Designing a minibinder against a phosphopantetheinyl transferase domain protein

The target is a 4'-phosphopantetheinyl transferase N-terminal domain-containing protein, possibly just one domain of it. Its binding site is built from helices, loops and short stretches of strand, and mixes hydrophobic side chains with many positively charged ones.

The target sequence is: MITSANKCSRAKPQLPQLLAVYSTDLAAVLCADQQLHGLSVHELQQAAQYAAPQRQQQFLAGRALIRAAVTQLKPQVSNQDIVIVRASNGAPELMVQGQRWHCSISHTEGAALVGVSASHAMGVDIERSRAPKQLPLLLKRFADGFLAGLSATVSTSEFSRRWTLAEAVTKYQQGLLMRTLQQPFDVYQAAATWHQVAVFQLAIYHPDLPAEKLRLVDFNQLTE

The 64-residue starting binder is: MTPAETEELRQVVLAAIFYADPDIDPDGGEKARRLRERVADMDGDQLIDFFDRHPRALRYGLEL

Predicted complex (target, then binder):
Amino acid sequence: MITSANKCSRAKPQLPQLLAVYSTDLAAVLCADQQLHGLSVHELQQAAQYAAPQRQQQFLAGRALIRAAVTQLKPQVSNQDIVIVRASNGAPELMVQGQRWHCSISHTEGAALVGVSASHAMGVDIERSRAPKQLPLLLKRFADGFLAGLSATVSTSEFSRRWTLAEAVTKYQQGLLMRTLQQPFDVYQAAATWHQVAVFQLAIYHPDLPAEKLRLVDFNQLTE
Amino acid sequence: MTPAETEELRQVVLAAIFYADPDIDPDGGEKARRLRERVADMDGDQLIDFFDRHPRALRYGLEL
Repeated sequence: MITSANKCSRAKPQLPQLLAVYSTDLAAVLCADQQLHGLSVHELQQAAQYAAPQRQQQFLAGRALIRAAVTQLKPQVSNQDIVIVRASNGAPELMVQGQRWHCSISHTEGAALVGVSASHAMGVDIERSRAPKQLPLLLKRFADGFLAGLSATVSTSEFSRRWTLAEAVTKYQQGLLMRTLQQPFDVYQAAATWHQVAVFQLAIYHPDLPAEKLRLVDFNQLTE
Repeated sequence: MTPAETEELRQVVLAAIFYADPDIDPDGGEKARRLRERVADMDGDQLIDFFDRHPRALRYGLEL
């Protein structure tokens, strides 16, 4: 696909309008970020509010992945030009050189996924595949929505895929997961990109953008 | 909403929170007990509002 010769070329395909970046090695993300950008004092202070070191790592890695994605899309941007703040509802808001960009951040134990675009909103989610303890209740409640067509024999991975997309849709809408789960799955699946890596389910909901304008990459592929 | 419908919604809300929040053991423990007590007397609107404000449910507007 990408040949050994193309790292020195500017003849590569046009940049995507939405770049999604994931990692299943958060320590490597933080190590690379320390060499290129460095997290702000404010972000380190926010991370310190989490009691568990694992959640501190997840938070910081998500912020580092956003910076990596912005730099990939706009290589001339300096670290101080990348500002991530919280909206009143707690959602991250990304400013790049004073301009509003769109982002979504998700992390779980051992992994993180971000989406970034200068022009189009998206929602992303990453989850470890897991079986619900009370599957019949969830199936019954959401049988006309996001769990339509599933039965008691649904695989753990298919259940997790449905739930992961519901969470990505909810983030895009800045809405309510309960309401998303009640909506017709087929409508939302049509504007989604789904990927599985090991035990992780990844979902990107991008209703305003055709899939060919989106690129999903492993962070390791960005670090050259 | 009937009382039976409200009770079903309560159990769905609990099931969804237990699935979304791996830090809570639904089969026991203090967090699960407190959660069940917190929602025990809620009506349907309160249940949906509570789910919306639970930390894991709120993560859809928040970074997590």

The binder meets the site mainly through its first and third helices and the loops that follow them. Each trial makes one or more replacements in the running best, initially this starting binder. All structures and effects on binding here are computed estimates, untested by experiment.

Would you keep the V13A variant or drop it? Drop it; predicted binding suffers badly. Binder V13, in the first helix, only grazes target M178, yet with the smaller alanine the complex cannot be modelled reliably. So faint a contact does not explain the loss.

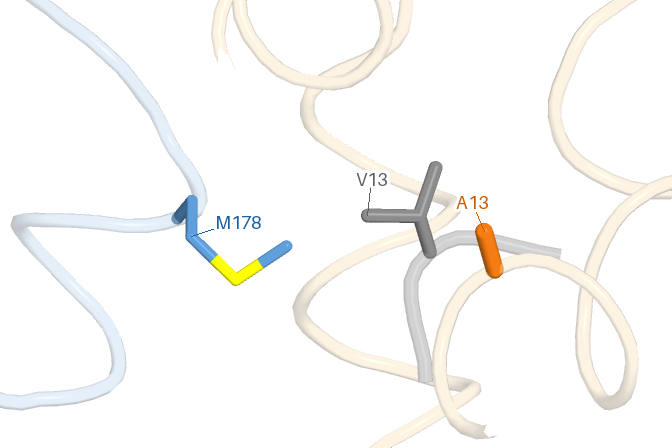
V13A laid onto the earlier pose near target M178, with the old side chain gray, the new one orange and the target's residues blue. The close-ups each come from a single predicted structure, whose polar contacts are dashed; the text follows the consensus of the predictions, so the two can differ.

What happens to binding if we go with Y19G + R56Y? It is predicted to get much weaker, and no dependable binding position emerges. Binder Y19, in the first helix, rests against target R130, A131, P132, F159 and W163 and hydrogen bonds with R130 and S160. Glycine has no side chain to fill that space. In the third helix, R56Y removes a positive charge close to target R55, which sounds helpful, but its separate effect is unknown.

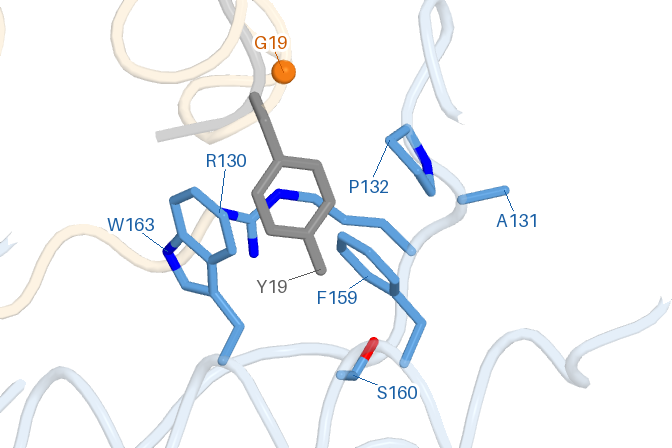
Y19G laid onto the earlier pose, with target R130, A131, P132, F159, S160 and W163.

How is binding affected by V13F? Very negatively, the prediction says. The valine beside target M178 becomes a bulky ring, and the binder's placement turns uncertain. Since both shrinking and enlarging it fare badly, valine may fit a space that supports the binder's own fold.

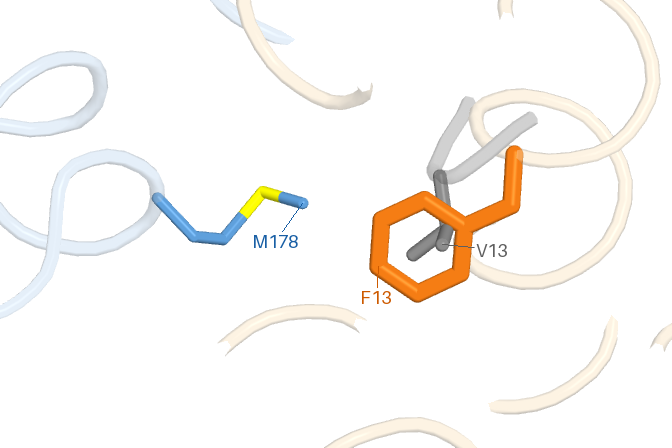
V13F laid onto the earlier pose near target M178.

Relative to the running best, would Y19P + A20E be expected to raise or lower binding? Lower it sharply, most likely, with no trustworthy complex to inspect. Proline removes the ring from binder position 19 and tends to break helices. Glutamate adds bulk and charge where binder A20 just brushes target R130. Either could contribute.

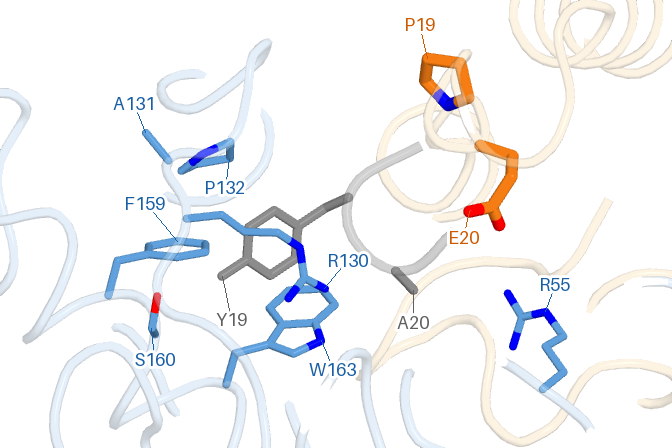
Y19P + A20E laid onto the earlier pose, with target R55, R130, P132, F159, S160 and W163 among the residues drawn.

Can you help me understand how R59H + E63Y affects recognition of the target? Predicted recognition suffers greatly, and the binder finds no convincing position. Binder R59, in the third helix, forms a salt bridge with target E167. Binder E63, in the final loop, forms one with target R63 and lies against P92 and I105. Histidine is short and mostly neutral and tyrosine is uncharged, so lost charge pairing is a plausible cause.

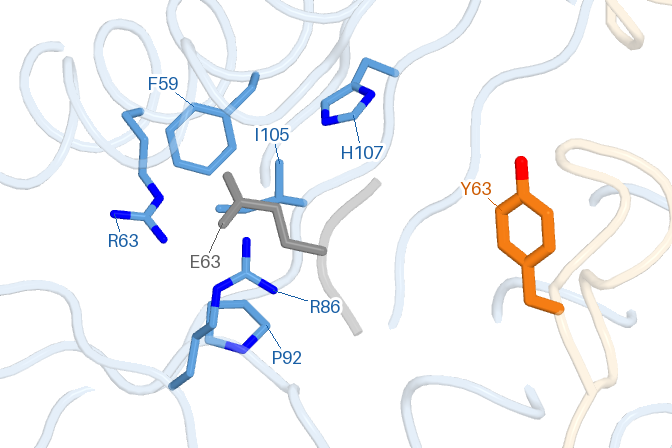
E63Y laid onto the earlier pose, with target F59, R63, R86, P92, I105 and H107.

Is L14K + A16Y a variant to keep or drop? Drop it; modelled binding falls steeply and the arrangement of the complex becomes unclear. In the first helix, binder L14 skims target Q134, while A16 sits against target W163. Lysine puts a charge in place of a greasy side chain, and tyrosine brings a large ring with a polar tip to a hydrophobic spot. The trial cannot separate their effects.

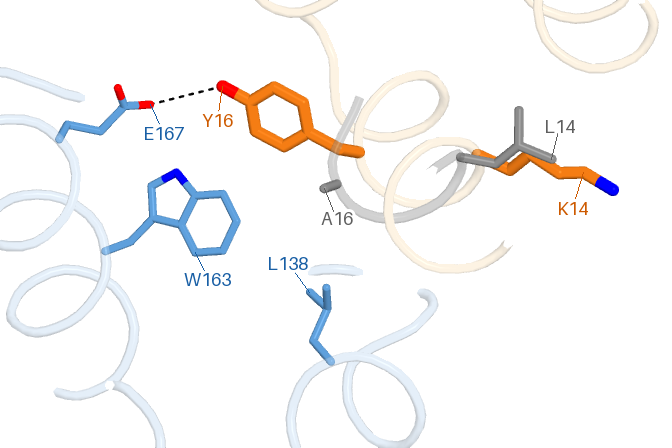
L14K + A16Y, with target L138, W163 and E167.

What happens to binding with Y60D? It is predicted to improve, and this becomes the running best. Binder Y60, in the third helix, has only a glancing contact with target K171, and the aspartate is similarly loose beside target Y50 and R55. However, the binder repositions, and its D52 gains a hydrogen bond to the backbone of target L177. The benefit may come from that new seating, or from a negative charge near target R55.

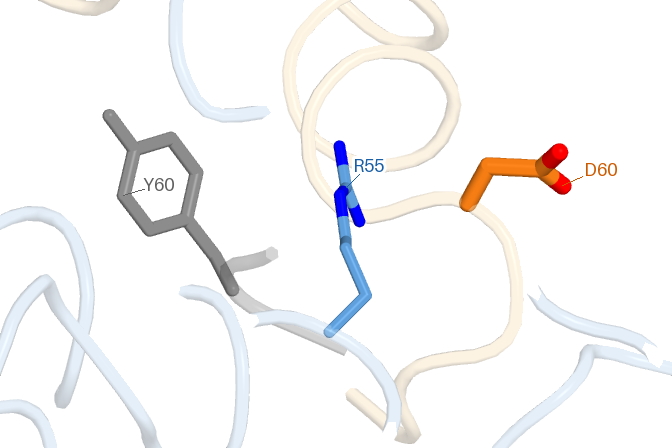
Y60D near target R55, with the old binder laid onto the new pose.

How does E8D affect binding? Negatively, in the model, so glutamate stays. Binder E8, in the first helix, forms a salt bridge with target K140, whereas aspartate makes no lasting contact. It has the same charge but is one carbon shorter, which suggests that reach matters here.

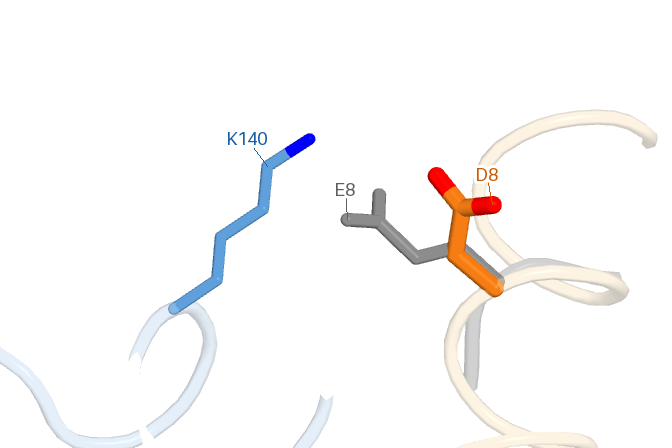
E8D with target K140.

Would A20G + L58S be expected to raise or lower binding? Neither; it would likely leave binding about the same, and the running best stands. Glycine at binder position 20 brushes target R130 as alanine does. In the third helix, serine loses the hydrogen bond from the backbone of binder L58 to target R55. As the binder moves, its R56 gains a salt bridge with target E167 and its D52 loses a hydrogen bond to the target M178 backbone. Gains and losses may cancel.

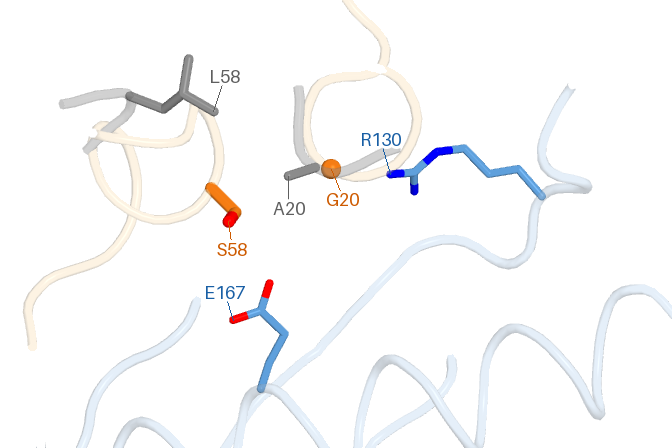
A20G + L58S with target R130 and E167, the old binder laid onto the new pose.

I wonder what E8K + Y19F does to recognition of the target. Computed recognition suffers severely, leaving no reliable complex. Lysine at binder position 8 replaces attraction to target K140 with likely repulsion. Phenylalanine at 19 keeps the ring but lacks the hydroxyl that can hydrogen bond to target S160. Because they come together, we cannot tell whether that hydroxyl matters.

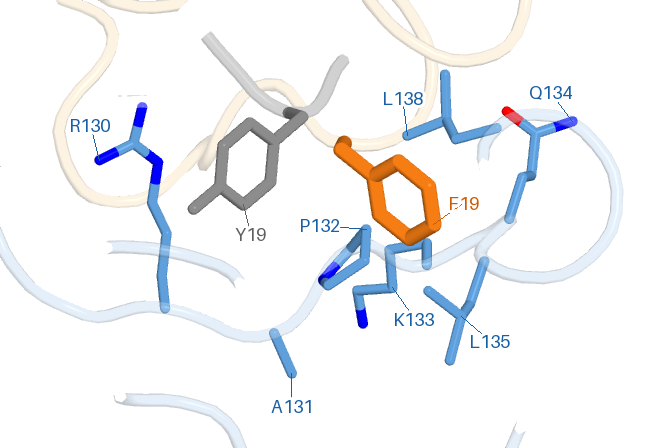
E8K's partner replacement Y19F laid onto the earlier pose, with target R130 through L135 and L138.

Would you keep or drop L14G? Drop it; predicted binding suffers. Like leucine, glycine hardly meets target Q134. Elsewhere, binder Q11, F51 and L62 gain contacts with target L137, L181 and Y50 respectively, but binder Y19 loses its hydrogen bonds to target S160 and the R130 backbone. Flexible glycine may loosen the helix that positions the tyrosine.

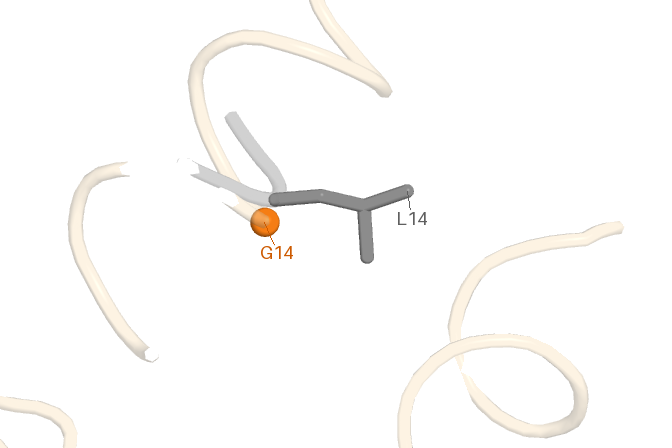
L14G, with no target residue close enough to be drawn.

What happens to binding if we choose D52R? It is expected to get far weaker. Binder D52, in the third helix, lies against target L176 and hydrogen bonds to the backbone of L177 and M178. Arginine keeps only the L176 contact, and the binder is displaced. Backbone NH groups there probably want an acceptor, which a carboxylate supplies and arginine's side chain cannot.

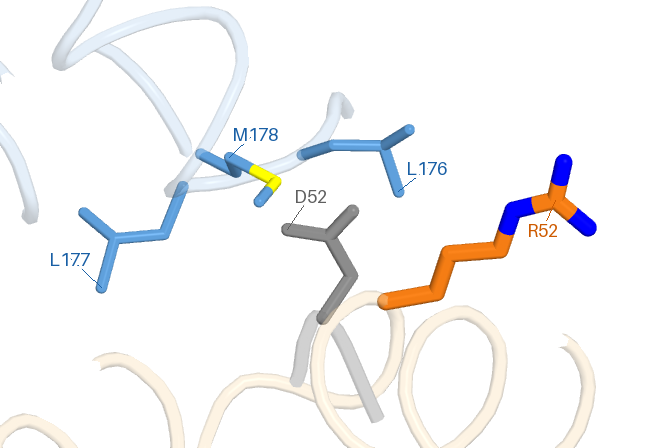
D52R with target L176, L177 and M178.

How is binding affected by Y19E? Strongly and negatively, by prediction, with the binder's position left in doubt. This time the tyrosine is replaced alone. A charged glutamate seems a poor substitute for a ring among target P132, F159 and W163, even with positive R130 nearby.

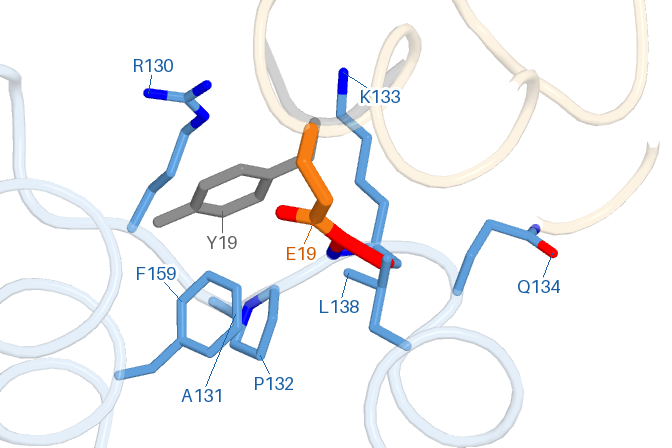
Y19E with target R130 through Q134, L138 and F159.

Against the running best, should A15L + F18Y raise or lower binding? Lower it a great deal, most likely; no credible placement is found. In the first helix, binder A15 nestles against target Q134, L137 and L138, where leucine may be too big. Binder F18 only grazes target Q134, and tyrosine adds a hydroxyl to it. Crowding is a reasonable guess, but neither replacement is tested alone.

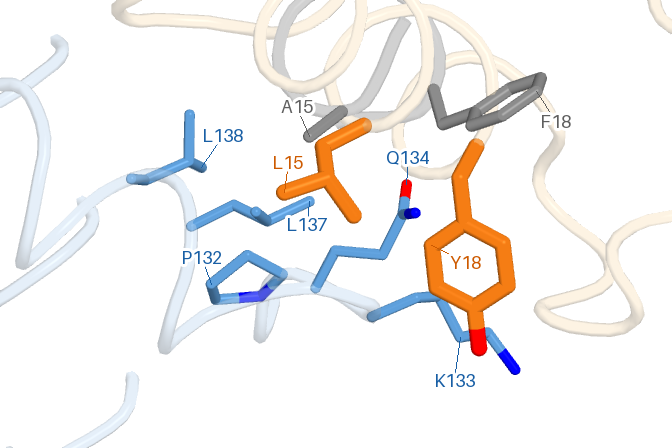
A15L + F18Y laid onto the earlier pose, with target P132, K133, Q134, L137 and L138.

Could you explain the effect of Y19N on recognition? Modelled recognition suffers heavily. Binder N19 keeps a hydrogen bond from its backbone to target R130, but as the binder resettles it turns to target K133, touching it and bonding to its backbone. Binder F18 also meets K133. The tyrosine's contacts with target P132, F159 and W163 are gone, and the new ones apparently cannot make up for them.

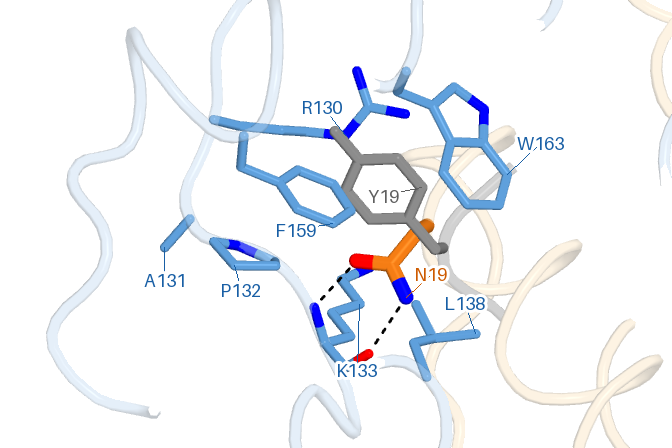
Y19N with target R130 through K133, L138, F159 and W163.

Would you keep the D52E + P55M variant or drop it? Keep it; predicted binding improves, making it the running best. Binder E52 preserves the contact with target L176 and the hydrogen bonds to the L177 and M178 backbone, and now also leans against L177. Binder P55 has no consistent contact, whereas methionine reaches target L177 and should suit the third helix better. The binder adjusts its position, its D23 forms a salt bridge with target R55, and its D60 and L62 engage target Y50. Either replacement, or both, may be responsible.

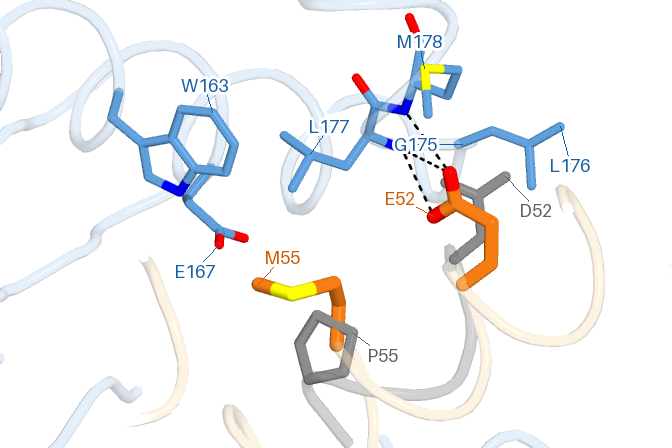
D52E + P55M with target W163, E167 and G175 through M178.

What happens to binding with A16F + Y19M? It is predicted to get weaker, so neither is carried forward. Binder F16 trades alanine's contact with target W163 for L138, F142 and L181. Binder M19 still touches target P132, F159 and W163, but gives up close contact with R130 and A131 and the hydrogen bond to S160. Binder V12 takes over from A15 against target L137, and binder I48 leaves target M178. Methionine may be only a partial stand-in for tyrosine, though phenylalanine could share the blame.

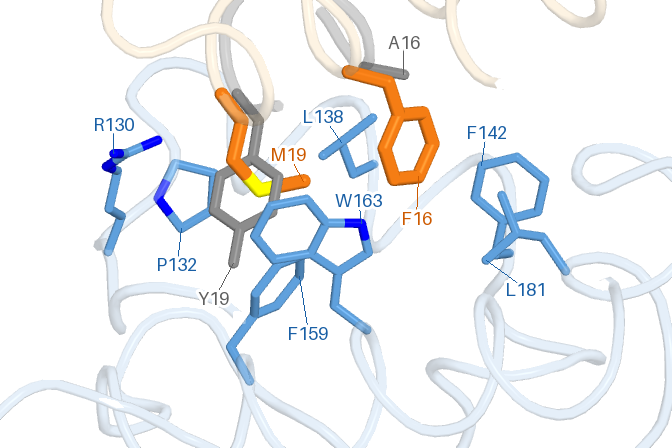
A16F + Y19M with target R130, P132, L138, F142, F159, W163 and L181.

How is binding affected by A16L + D60Y? Positively, the prediction says, and both are kept. Binder L16 retains target W163 and adds L138, F142, M178 and L181, apparently filling a hydrophobic hollow. Binder position 60 exchanges its backbone hydrogen bond to target Y50 for one to R86, and the restored tyrosine lies against target G90, A91 and P92, unlike at the start. Binder A20 and M55 also reach target W163, although Y19 loses its bond to target S160 and L62 leaves target Y50. Neither replacement can take sole credit.

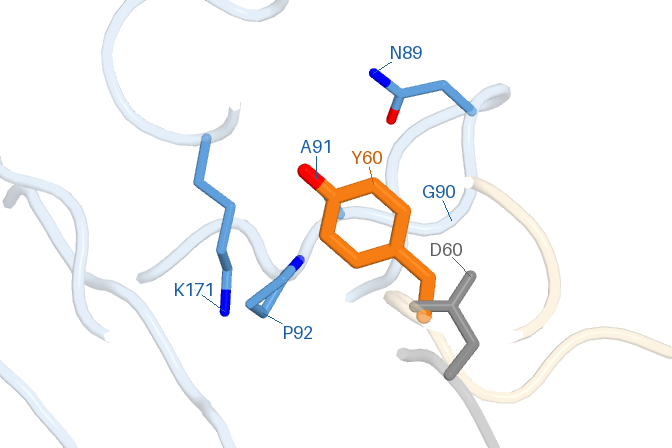
D60Y with target N89, G90, A91, P92 and K171.

This last variant is the best overall, with a confidently modelled interface and far better predicted binding than the start. It carries A16L + D52E + P55M, with position 60 back at tyrosine.

Its sequence is: MTPAETEELRQVVLALIFYADPDIDPDGGEKARRLRERVADMDGDQLIDFFERHMRALRYGLEL

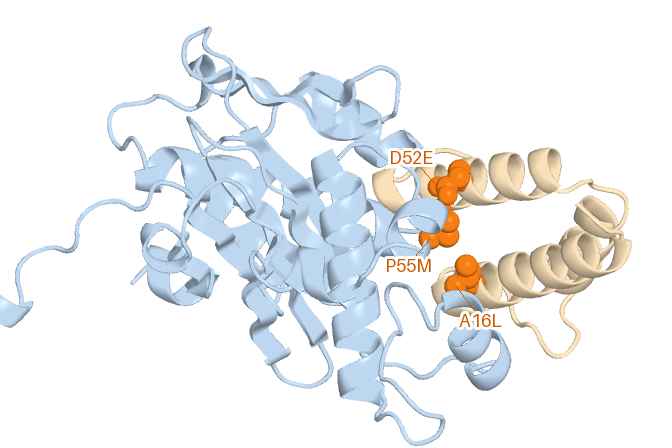
The final complex, with the target pale blue, the binder pale orange and the side chains that differ from the start as orange spheres.

The predictions favor a binder whose first helix covers the target's hydrophobic patch. Binder position 19 prefers tyrosine, its ring against target P132, F159 and W163; every variant without it fares worse. Leucine at binder 16 reaches target L138, F142, W163, M178 and L181, whereas aromatic rings there appear only in poorer variants with other changes. Binder V13 and L14 are best retained despite their faint contacts, and A15 is probably best kept small.

In the third helix, the predictions favor an acid at binder 52 for the backbone of target L177 and M178, with methionine at 55 against target W163 and L177. The best residue at binder 60 seems to depend on its surroundings. Around the edges, the best design pairs opposite charges: binder E8 with target R141 (K140 earlier), binder D23 with target R55, binder D27 with target K133, and binder R59 with target E167. Avoid shortening the acid at 8, putting a positive charge at 52, or placing small or charged residues at 19.